Biochemist: The target is a PPC domain-containing protein: MEFRQFGNRFVLKLDKGEEILETLKQFCTEQNIKLGVVNGIGAVNKVTVGLFDPNTKKYHSSELTGLFEITNLSGNISTMKEETYLHLHINVADEKHHTYGGHLNAATISATGEIIIESINGEVDRQFSEEIGLNLFKF

The starting binder is an antibody Fv: VH: EVQLVQSGAEVKKPGASVKVSCKASGYTFTDSIMHWVRQAPGQGLEWIGGINIKYDTAIYRRKFQGRVTMTADTSTSTVYMELSSLRSEDTAVYYCARRDRFAFDYWGQGTLVTVSS VL: DVQVTQSPSSLSASVGDRVTITCRSSQSEFYEYLNDALSWYLHKPGKAPQLLIYEADTRASGVPDRFSGSGSGTDFTLTISSLQPEDFATYYCMQVLYFRRTFGQGTKVEIK

The predicted pose of the binder on its target:
Amino acid sequence: MEFRQFGNRFVLKLDKGEEILETLKQFCTEQNIKLGVVNGIGAVNKVTVGLFDPNTKKYHSSELTGLFEITNLSGNISTMKEETYLHLHINVADEKHHTYGGHLNAATISATGEIIIESINGEVDRQFSEEIGLNLFKF
Amino acid sequence: EVQLVQSGAEVKKPGASVKVSCKASGYTFTDSIMHWVRQAPGQGLEWIGGINIKYDTAIYRRKFQGRVTMTADTSTSTVYMELSSLRSEDTAVYYCARRDRFAFDYWGQGTLVTVSS
Amino acid sequence: DVQVTQSPSSLSASVGDRVTITCRSSQSEFYEYLNDALSWYLHKPGKAPQLLIYEADTRASGVPDRFSGSGSGTDFTLTISSLQPEDFATYYCMQVLYFRRTFGQGTKVEIK
Repeated sequence: MEFRQFGNRFVLKLDKGEEILETLKQFCTEQNIKLGVVNGIGAVNKVTVGLFDPNTKKYHSSELTGLFEITNLSGNISTMKEETYLHLHINVADEKHHTYGGHLNAATISATGEIIIESINGEVDRQFSEEIGLNLFKF
Repeated sequence: EVQLVQSGAEVKKPGASVKVSCKASGYTFTDSIMHWVRQAPGQGLEWIGGINIKYDTAIYRRKFQGRVTMTADTSTSTVYMELSSLRSEDTAVYYCARRDRFAFDYWGQGTLVTVSS
Repeated sequence: DVQVTQSPSSLSASVGDRVTITCRSSQSEFYEYLNDALSWYLHKPGKAPQLLIYEADTRASGVPDRFSGSGSGTDFTLTISSLQPEDFATYYCMQVLYFRRTFGQGTKVEIK
């Protein structure tokens, strides 16, 4: 992974074989980014996407392998239990342009990932909500 | 009815290669992902890798990277696993297993591969 | 690397006993949402492994209701409510993380 910083914005290039969440979590920790916005595009050959069912409080995930374009990668950076917390959603498209999307659990770069992070001065923690079954922003 | 039928037992010398086959029936072969798992004598189950048949792309456990190749023949609905540079510790029963979501719902009967001098 | 540890590694039990097997991942609870990536298998010598439980708590088709699974995050449990003669086998959990499959070391359930 390589990057350049422009004020509160970071332009990243993720390399083939890098996993998006692990790479971005390490990056945000090293740069001390505690609050921010993530946007990106790229190509992946493996992706796990999820959907939270609030009635059962379970994730329904799909592990996809193949040839995929990242048509949208977006989300936010916050903190939970004194660690960086990434909450990202992804949409990928296959060779027939069918799209698959949801909460990003894992994705491996197959060519390049082009990601922009905008840091925000401040910090917002998360707390698990027993009522909802998710790690919610805590204000 | 989903069935996975594997090739018969093999005896190999160290340094050789082995190619185990797994013939699938009872479902749409090209829409599936096939994994391989082995069990050495006295040991637990060990994941080797998997192949996406539609895209002809594979993922391997790191310790097998460079020694294992997984391929598929859609005309015969057969998946192959080839393991090269065999060592005595590669003696095991080798299973193919169909992936359904994250789990392995159907398994082949197993193929014993014995590596001995 | 993810390590998956089952406990106990072996146990002796009688027909009718309640059996509990645990499966723990070395990974943090920060992987809190992949409980649907945990499965349990039964394996007898000379036979193929058999899927018992998928998505941590859902019985596979044809699996008796004496088998149940529970847990989330890094800690999971397989319970056999009343052990039957055909249940003497080795049991494995399998975790999926970052596309990699890791089996626990196995739990051998033997006749007392």

Where do they meet?

Structural biologist: Mostly along the target's strands. Heavy CDR-H3 lies against target Ser61 and Glu63, with CDR-H2 beside Thr65. Light CDR-L3 covers target Lys46 and Ala106, while CDR-L1 reaches Lys81 and Tyr85. Numbering runs sequentially along each chain, and antibody residues are marked heavy or light. All the structures and binding effects here come from computational prediction, not laboratory measurement.

Biochemist: Does light Phe99→Ser strengthen or weaken the complex?

Structural biologist: It weakens the predicted complex greatly. In CDR-L3, the phenylalanine rests against target Lys46, Val47, Glu63, Ala106 and Ala107. Serine yields no reliable binding arrangement, suggesting that the ring is an anchor. The starting design remains the incumbent, our best so far.

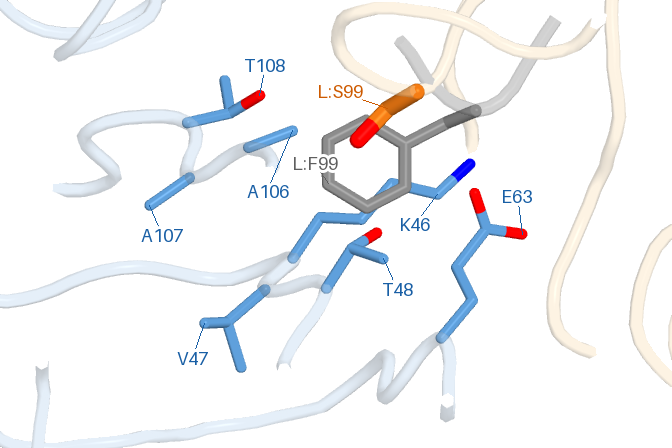
Light Phe99→Ser, with the old side chain gray, the new one orange, and target residues including Lys46, Glu63 and Ala106 blue. Throughout, dashed lines are the polar contacts of just the one model drawn; the text counts only contacts that most of the models share.

Biochemist: Does heavy Asn52→Asp help or hurt?

Structural biologist: It helps in the model, and this candidate becomes the incumbent. The CDR-H2 residue keeps its hydrogen bond to target Thr65's side chain but loses the one to its backbone. Elsewhere, heavy Arg62 gains a salt bridge to target Glu22. That may contribute, since the local contacts don't explain the improvement.

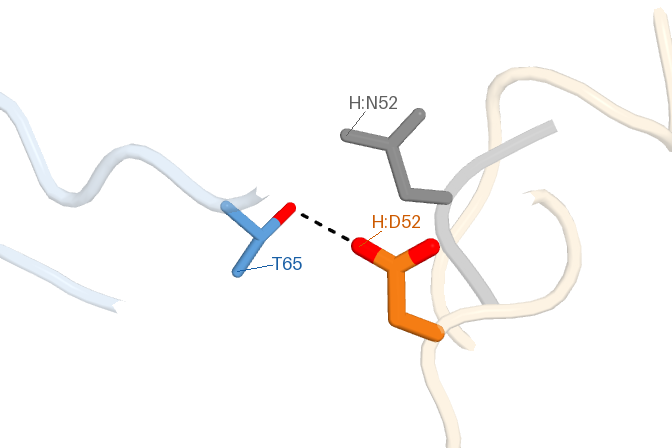
Heavy Asn52→Asp beside target Thr65.

Biochemist: Is the light Tyr31→Val candidate a stronger binder than the incumbent, or a weaker one?

Structural biologist: Neither; predicted binding is about equal, so tyrosine stays. Its ring in CDR-L1 touches target Tyr85 and Leu86, whereas valine makes no lasting contact. That packing appears dispensable.

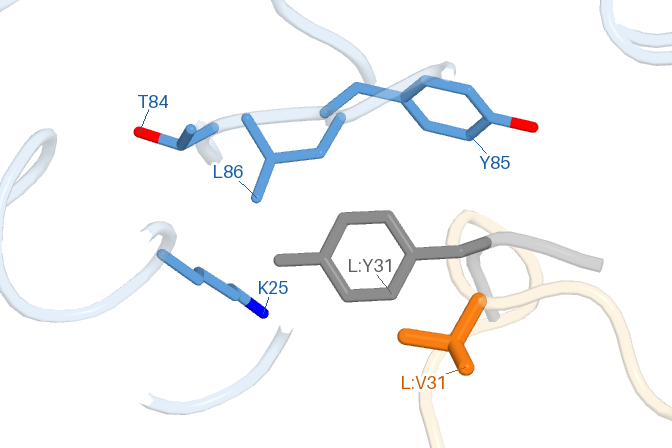
Light Tyr31→Val near target Tyr85 and Leu86.

Biochemist: Would light Asp57→Glu hurt how the antibody sticks?

Structural biologist: No real effect is expected, and the incumbent stands. The longer CDR-L2 side chain keeps its charge but loses the salt bridge to target Lys58, which apparently contributes little.

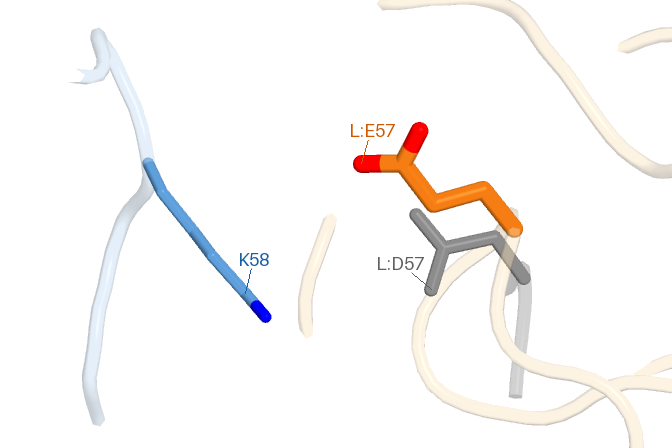
Light Asp57→Glu near target Lys58.

Biochemist: Does light Phe99→Leu strengthen or weaken the complex?

Structural biologist: It weakens it in the prediction, so phenylalanine stays. Leucine keeps target Ala106 and reaches Glu19, but lets go of Lys46, Val47, Glu63 and Ala107. Hydrophobicity alone seems insufficient to replace the broad, flat ring.

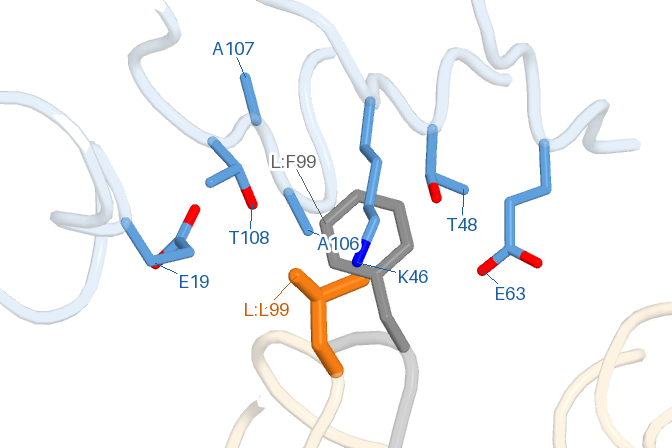
Light Phe99→Leu among target Glu19, Lys46, Glu63 and Ala106.

Biochemist: Do light Asp36→Glu and light Phe99→Tyr together help or hurt?

Structural biologist: They hurt predicted binding badly, and neither is kept. In CDR-L1, glutamate preserves aspartate's contacts with target Ser61 and adds a side-chain hydrogen bond. Tyrosine retains target Lys46 and Glu63 but loses Val47, Ala106 and Ala107. Its hydroxyl may suit that nonpolar patch poorly, though the substitutions' effects can't be separated.

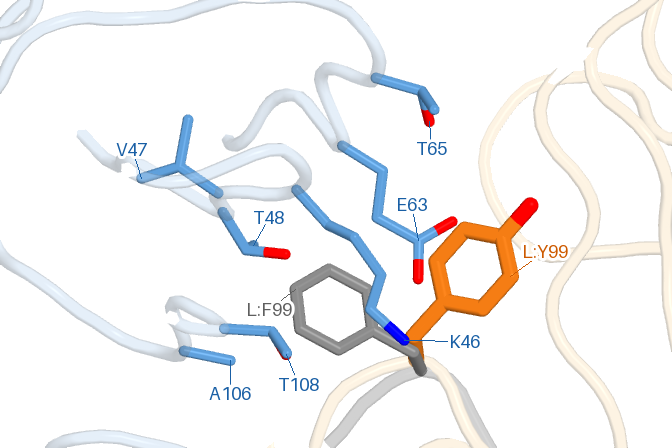
Light Phe99→Tyr among target Lys46, Val47, Glu63 and Ala106.

Biochemist: Which better describes heavy Thr57→Ile, a stronger binder or a weaker one?

Structural biologist: A stronger one, as modelled, and it becomes the incumbent. Threonine in CDR-H2 only grazes target Asn45, while isoleucine settles against Asn45, Lys46, Thr65 and Gly66. The larger hydrocarbon probably fills space along the backbone and the carbon portions of those polar side chains.

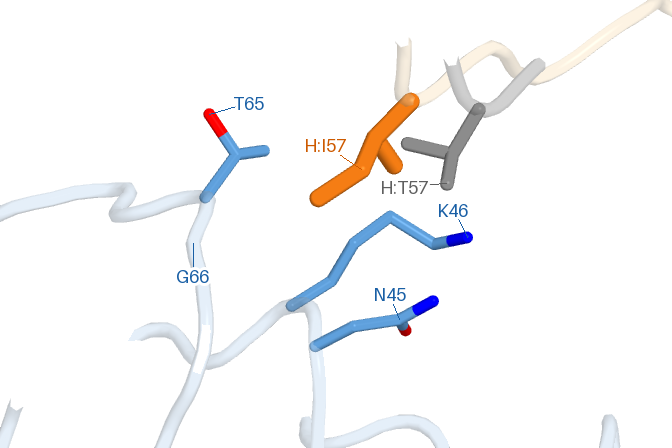
Heavy Thr57→Ile beside target Asn45, Lys46, Thr65 and Gly66.

Biochemist: Would light Phe99→Trp hurt binding?

Structural biologist: Yes, it's predicted to hurt severely, so it is dropped. Tryptophan still meets target Lys46, Val47 and Glu63, but loses Ala106 and Ala107. The bigger ring system probably cannot sit as phenylalanine does.

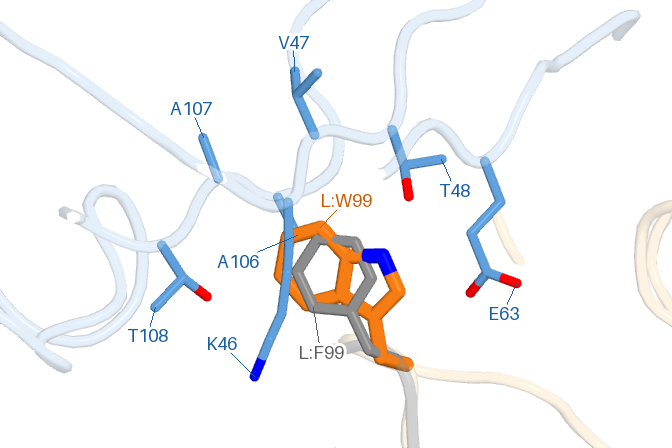
Light Phe99→Trp among target Lys46, Val47, Glu63, Ala106 and Ala107.

Biochemist: Do heavy Ala58→Thr and light Phe30→Gln strengthen or weaken the complex?

Structural biologist: They strengthen the computed complex, and both enter the incumbent. Heavy position 58, in CDR-H2, only brushes target Lys46 either way. In CDR-L1, phenylalanine leans on target Glu83. Glutamine keeps that contact, adds packing against target Met80 and Tyr85, and hydrogen-bonds to Lys25 and Met80's backbone, while its own backbone bonds to Asn135. This polar network is a plausible cause, but neither substitution appears alone.

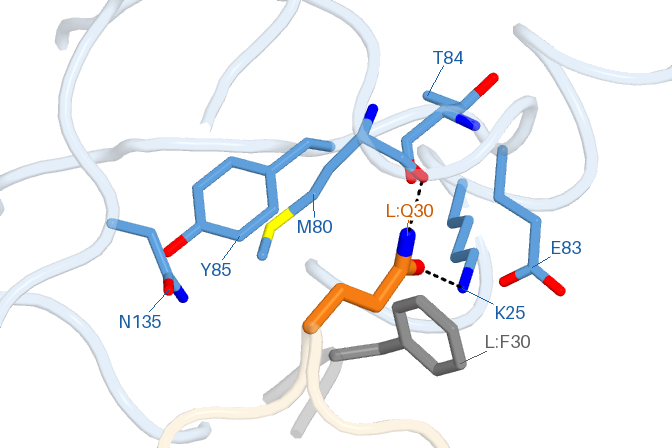
Light Phe30→Gln near target Lys25, Met80, Glu83, Tyr85 and Asn135, with the old binder laid onto the new pose.

Biochemist: Does light Phe99→Asp help or hurt?

Structural biologist: It hurts greatly in the model and isn't kept. Aspartate forms a salt bridge with target Lys46 and a hydrogen bond with Thr108, but gives up the ring's packing. Those bonds probably cannot repay that loss and the cost of taking a charge out of water.

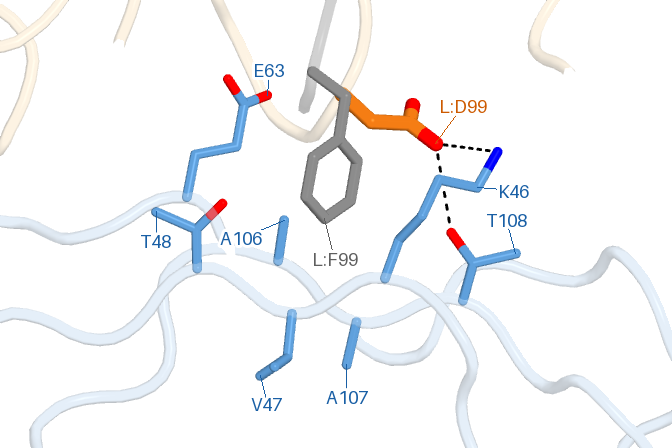
Light Phe99→Asp among target Lys46, Glu63 and Thr108.

Biochemist: Is heavy Arg99→Gln stronger or weaker than the incumbent?

Structural biologist: Weaker, by prediction, so arginine stays. From CDR-H3, it forms a salt bridge with target Glu63 and hydrogen-bonds to that residue's backbone. Neutral glutamine offers only hydrogen bonding, so the charge likely matters. Heavy Asp52 and light Gln30 also lose hydrogen bonds.

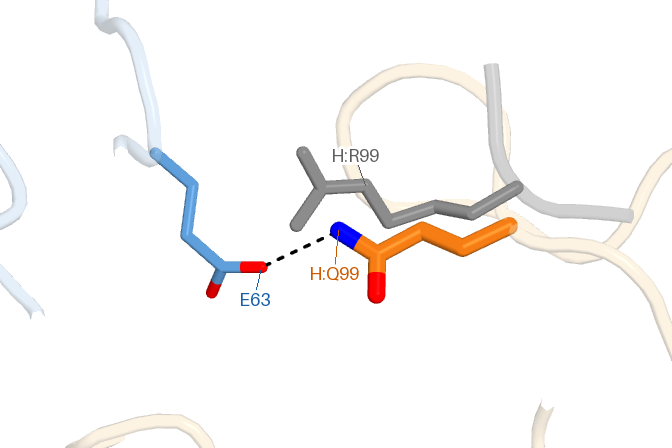
Heavy Arg99→Gln beside target Glu63.

Biochemist: Would heavy Arg101→Lys loosen the antibody's hold?

Structural biologist: No, little change is predicted, and the incumbent stays. This CDR-H3 arginine hydrogen-bonds to target Ser61's backbone, whereas lysine merely skims Glu63. That bond seems to be optional.

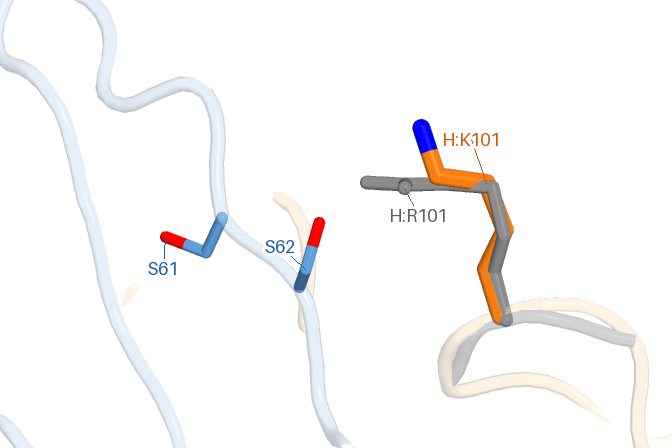
Heavy Arg101→Lys near target Ser61 and Ser62.

Biochemist: Does light Tyr98→Ile strengthen or weaken the complex?

Structural biologist: It does neither in the model, so tyrosine remains. Isoleucine in CDR-L3 loses target Leu21 but still lies against Glu19, Glu22 and Ala106, which apparently suffices without a ring.

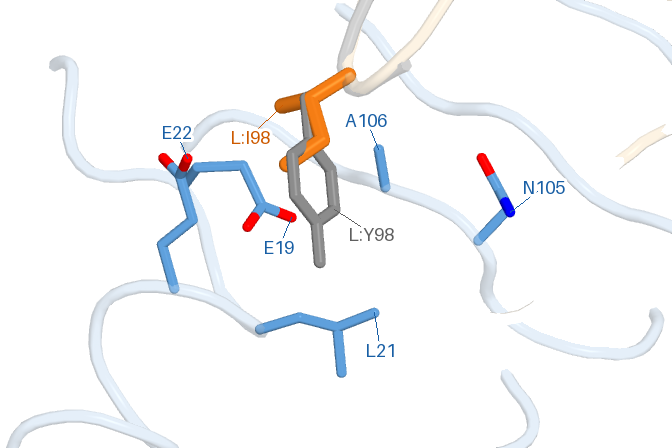
Light Tyr98→Ile beside target Glu19, Leu21, Glu22 and Ala106.

Biochemist: Do heavy Arg101→Asn and light Asn35→Asp help or hurt?

Structural biologist: Neither, as computed, and the pair isn't kept. The new heavy asparagine preserves the bond to target Ser61's backbone and adds one to Glu63's. In CDR-L1, aspartate gives up packing against target Lys58 and a bond to Tyr59's backbone. The changes may cancel, or both may be minor.

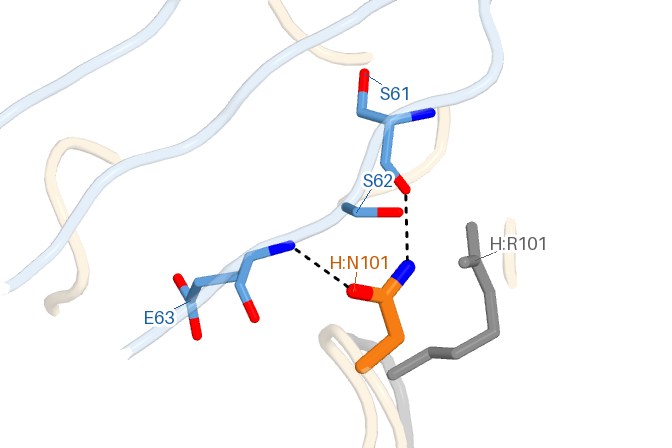
Heavy Arg101→Asn beside target Ser61, Ser62 and Glu63.

Biochemist: Is the candidate with light Gln30→Tyr and light Tyr98→Phe a stronger binder or a weaker one?

Structural biologist: Neither; it's expected to bind about equally, so the incumbent holds. Light Phe98 keeps tyrosine's contacts, suggesting the hydroxyl is unnecessary. Light Tyr30 trades glutamine's whole network for packing against target Leu86. The contacts don't readily explain the tie, which cautions against calling that network essential.

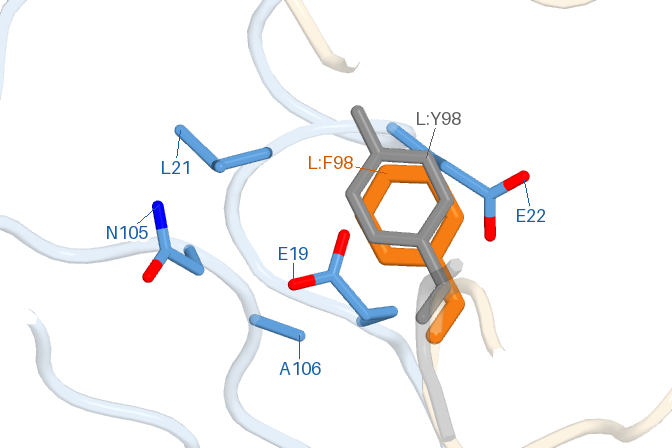
Light Tyr98→Phe beside target Glu19, Leu21, Glu22 and Ala106.

Biochemist: Which candidate ranks best overall?

Structural biologist: The one carrying heavy Asn52→Asp, heavy Thr57→Ile, heavy Ala58→Thr and light Phe30→Gln, which is predicted to bind far better than the start. Its sequence is: VH: EVQLVQSGAEVKKPGASVKVSCKASGYTFTDSIMHWVRQAPGQGLEWIGGIDIKYDITIYRRKFQGRVTMTADTSTSTVYMELSSLRSEDTAVYYCARRDRFAFDYWGQGTLVTVSS VL: DVQVTQSPSSLSASVGDRVTITCRSSQSEQYEYLNDALSWYLHKPGKAPQLLIYEADTRASGVPDRFSGSGSGTDFTLTISSLQPEDFATYYCMQVLYFRRTFGQGTKVEIK

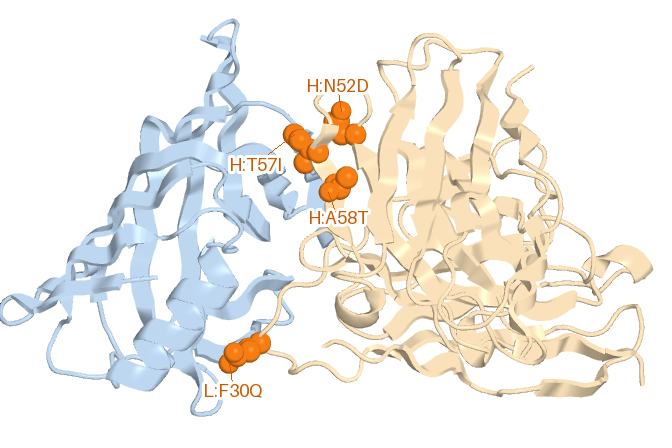
The whole final complex, with the target pale blue, the binder pale orange, and side chains that differ from the start as orange spheres.

Biochemist: What does this target want from a binder?

Structural biologist: The predictions favor phenylalanine at light 99, spanning target Lys46, Val47, Glu63, Ala106 and Ala107, and positively charged arginine at heavy 99 against target Glu63. They also favor aspartate at heavy 52 and hydrophobic isoleucine at heavy 57, both near target Thr65. Glutamine at light 30 with threonine at heavy 58 does well, although tyrosine may also serve at light 30.

Light 31, 57 and 98 and heavy 101 tolerate the substitutions tried, so a visible contact need not be an important one. The models argue against neutral glutamine at heavy 99 and, above all, against making light 99 smaller, larger, more polar or charged.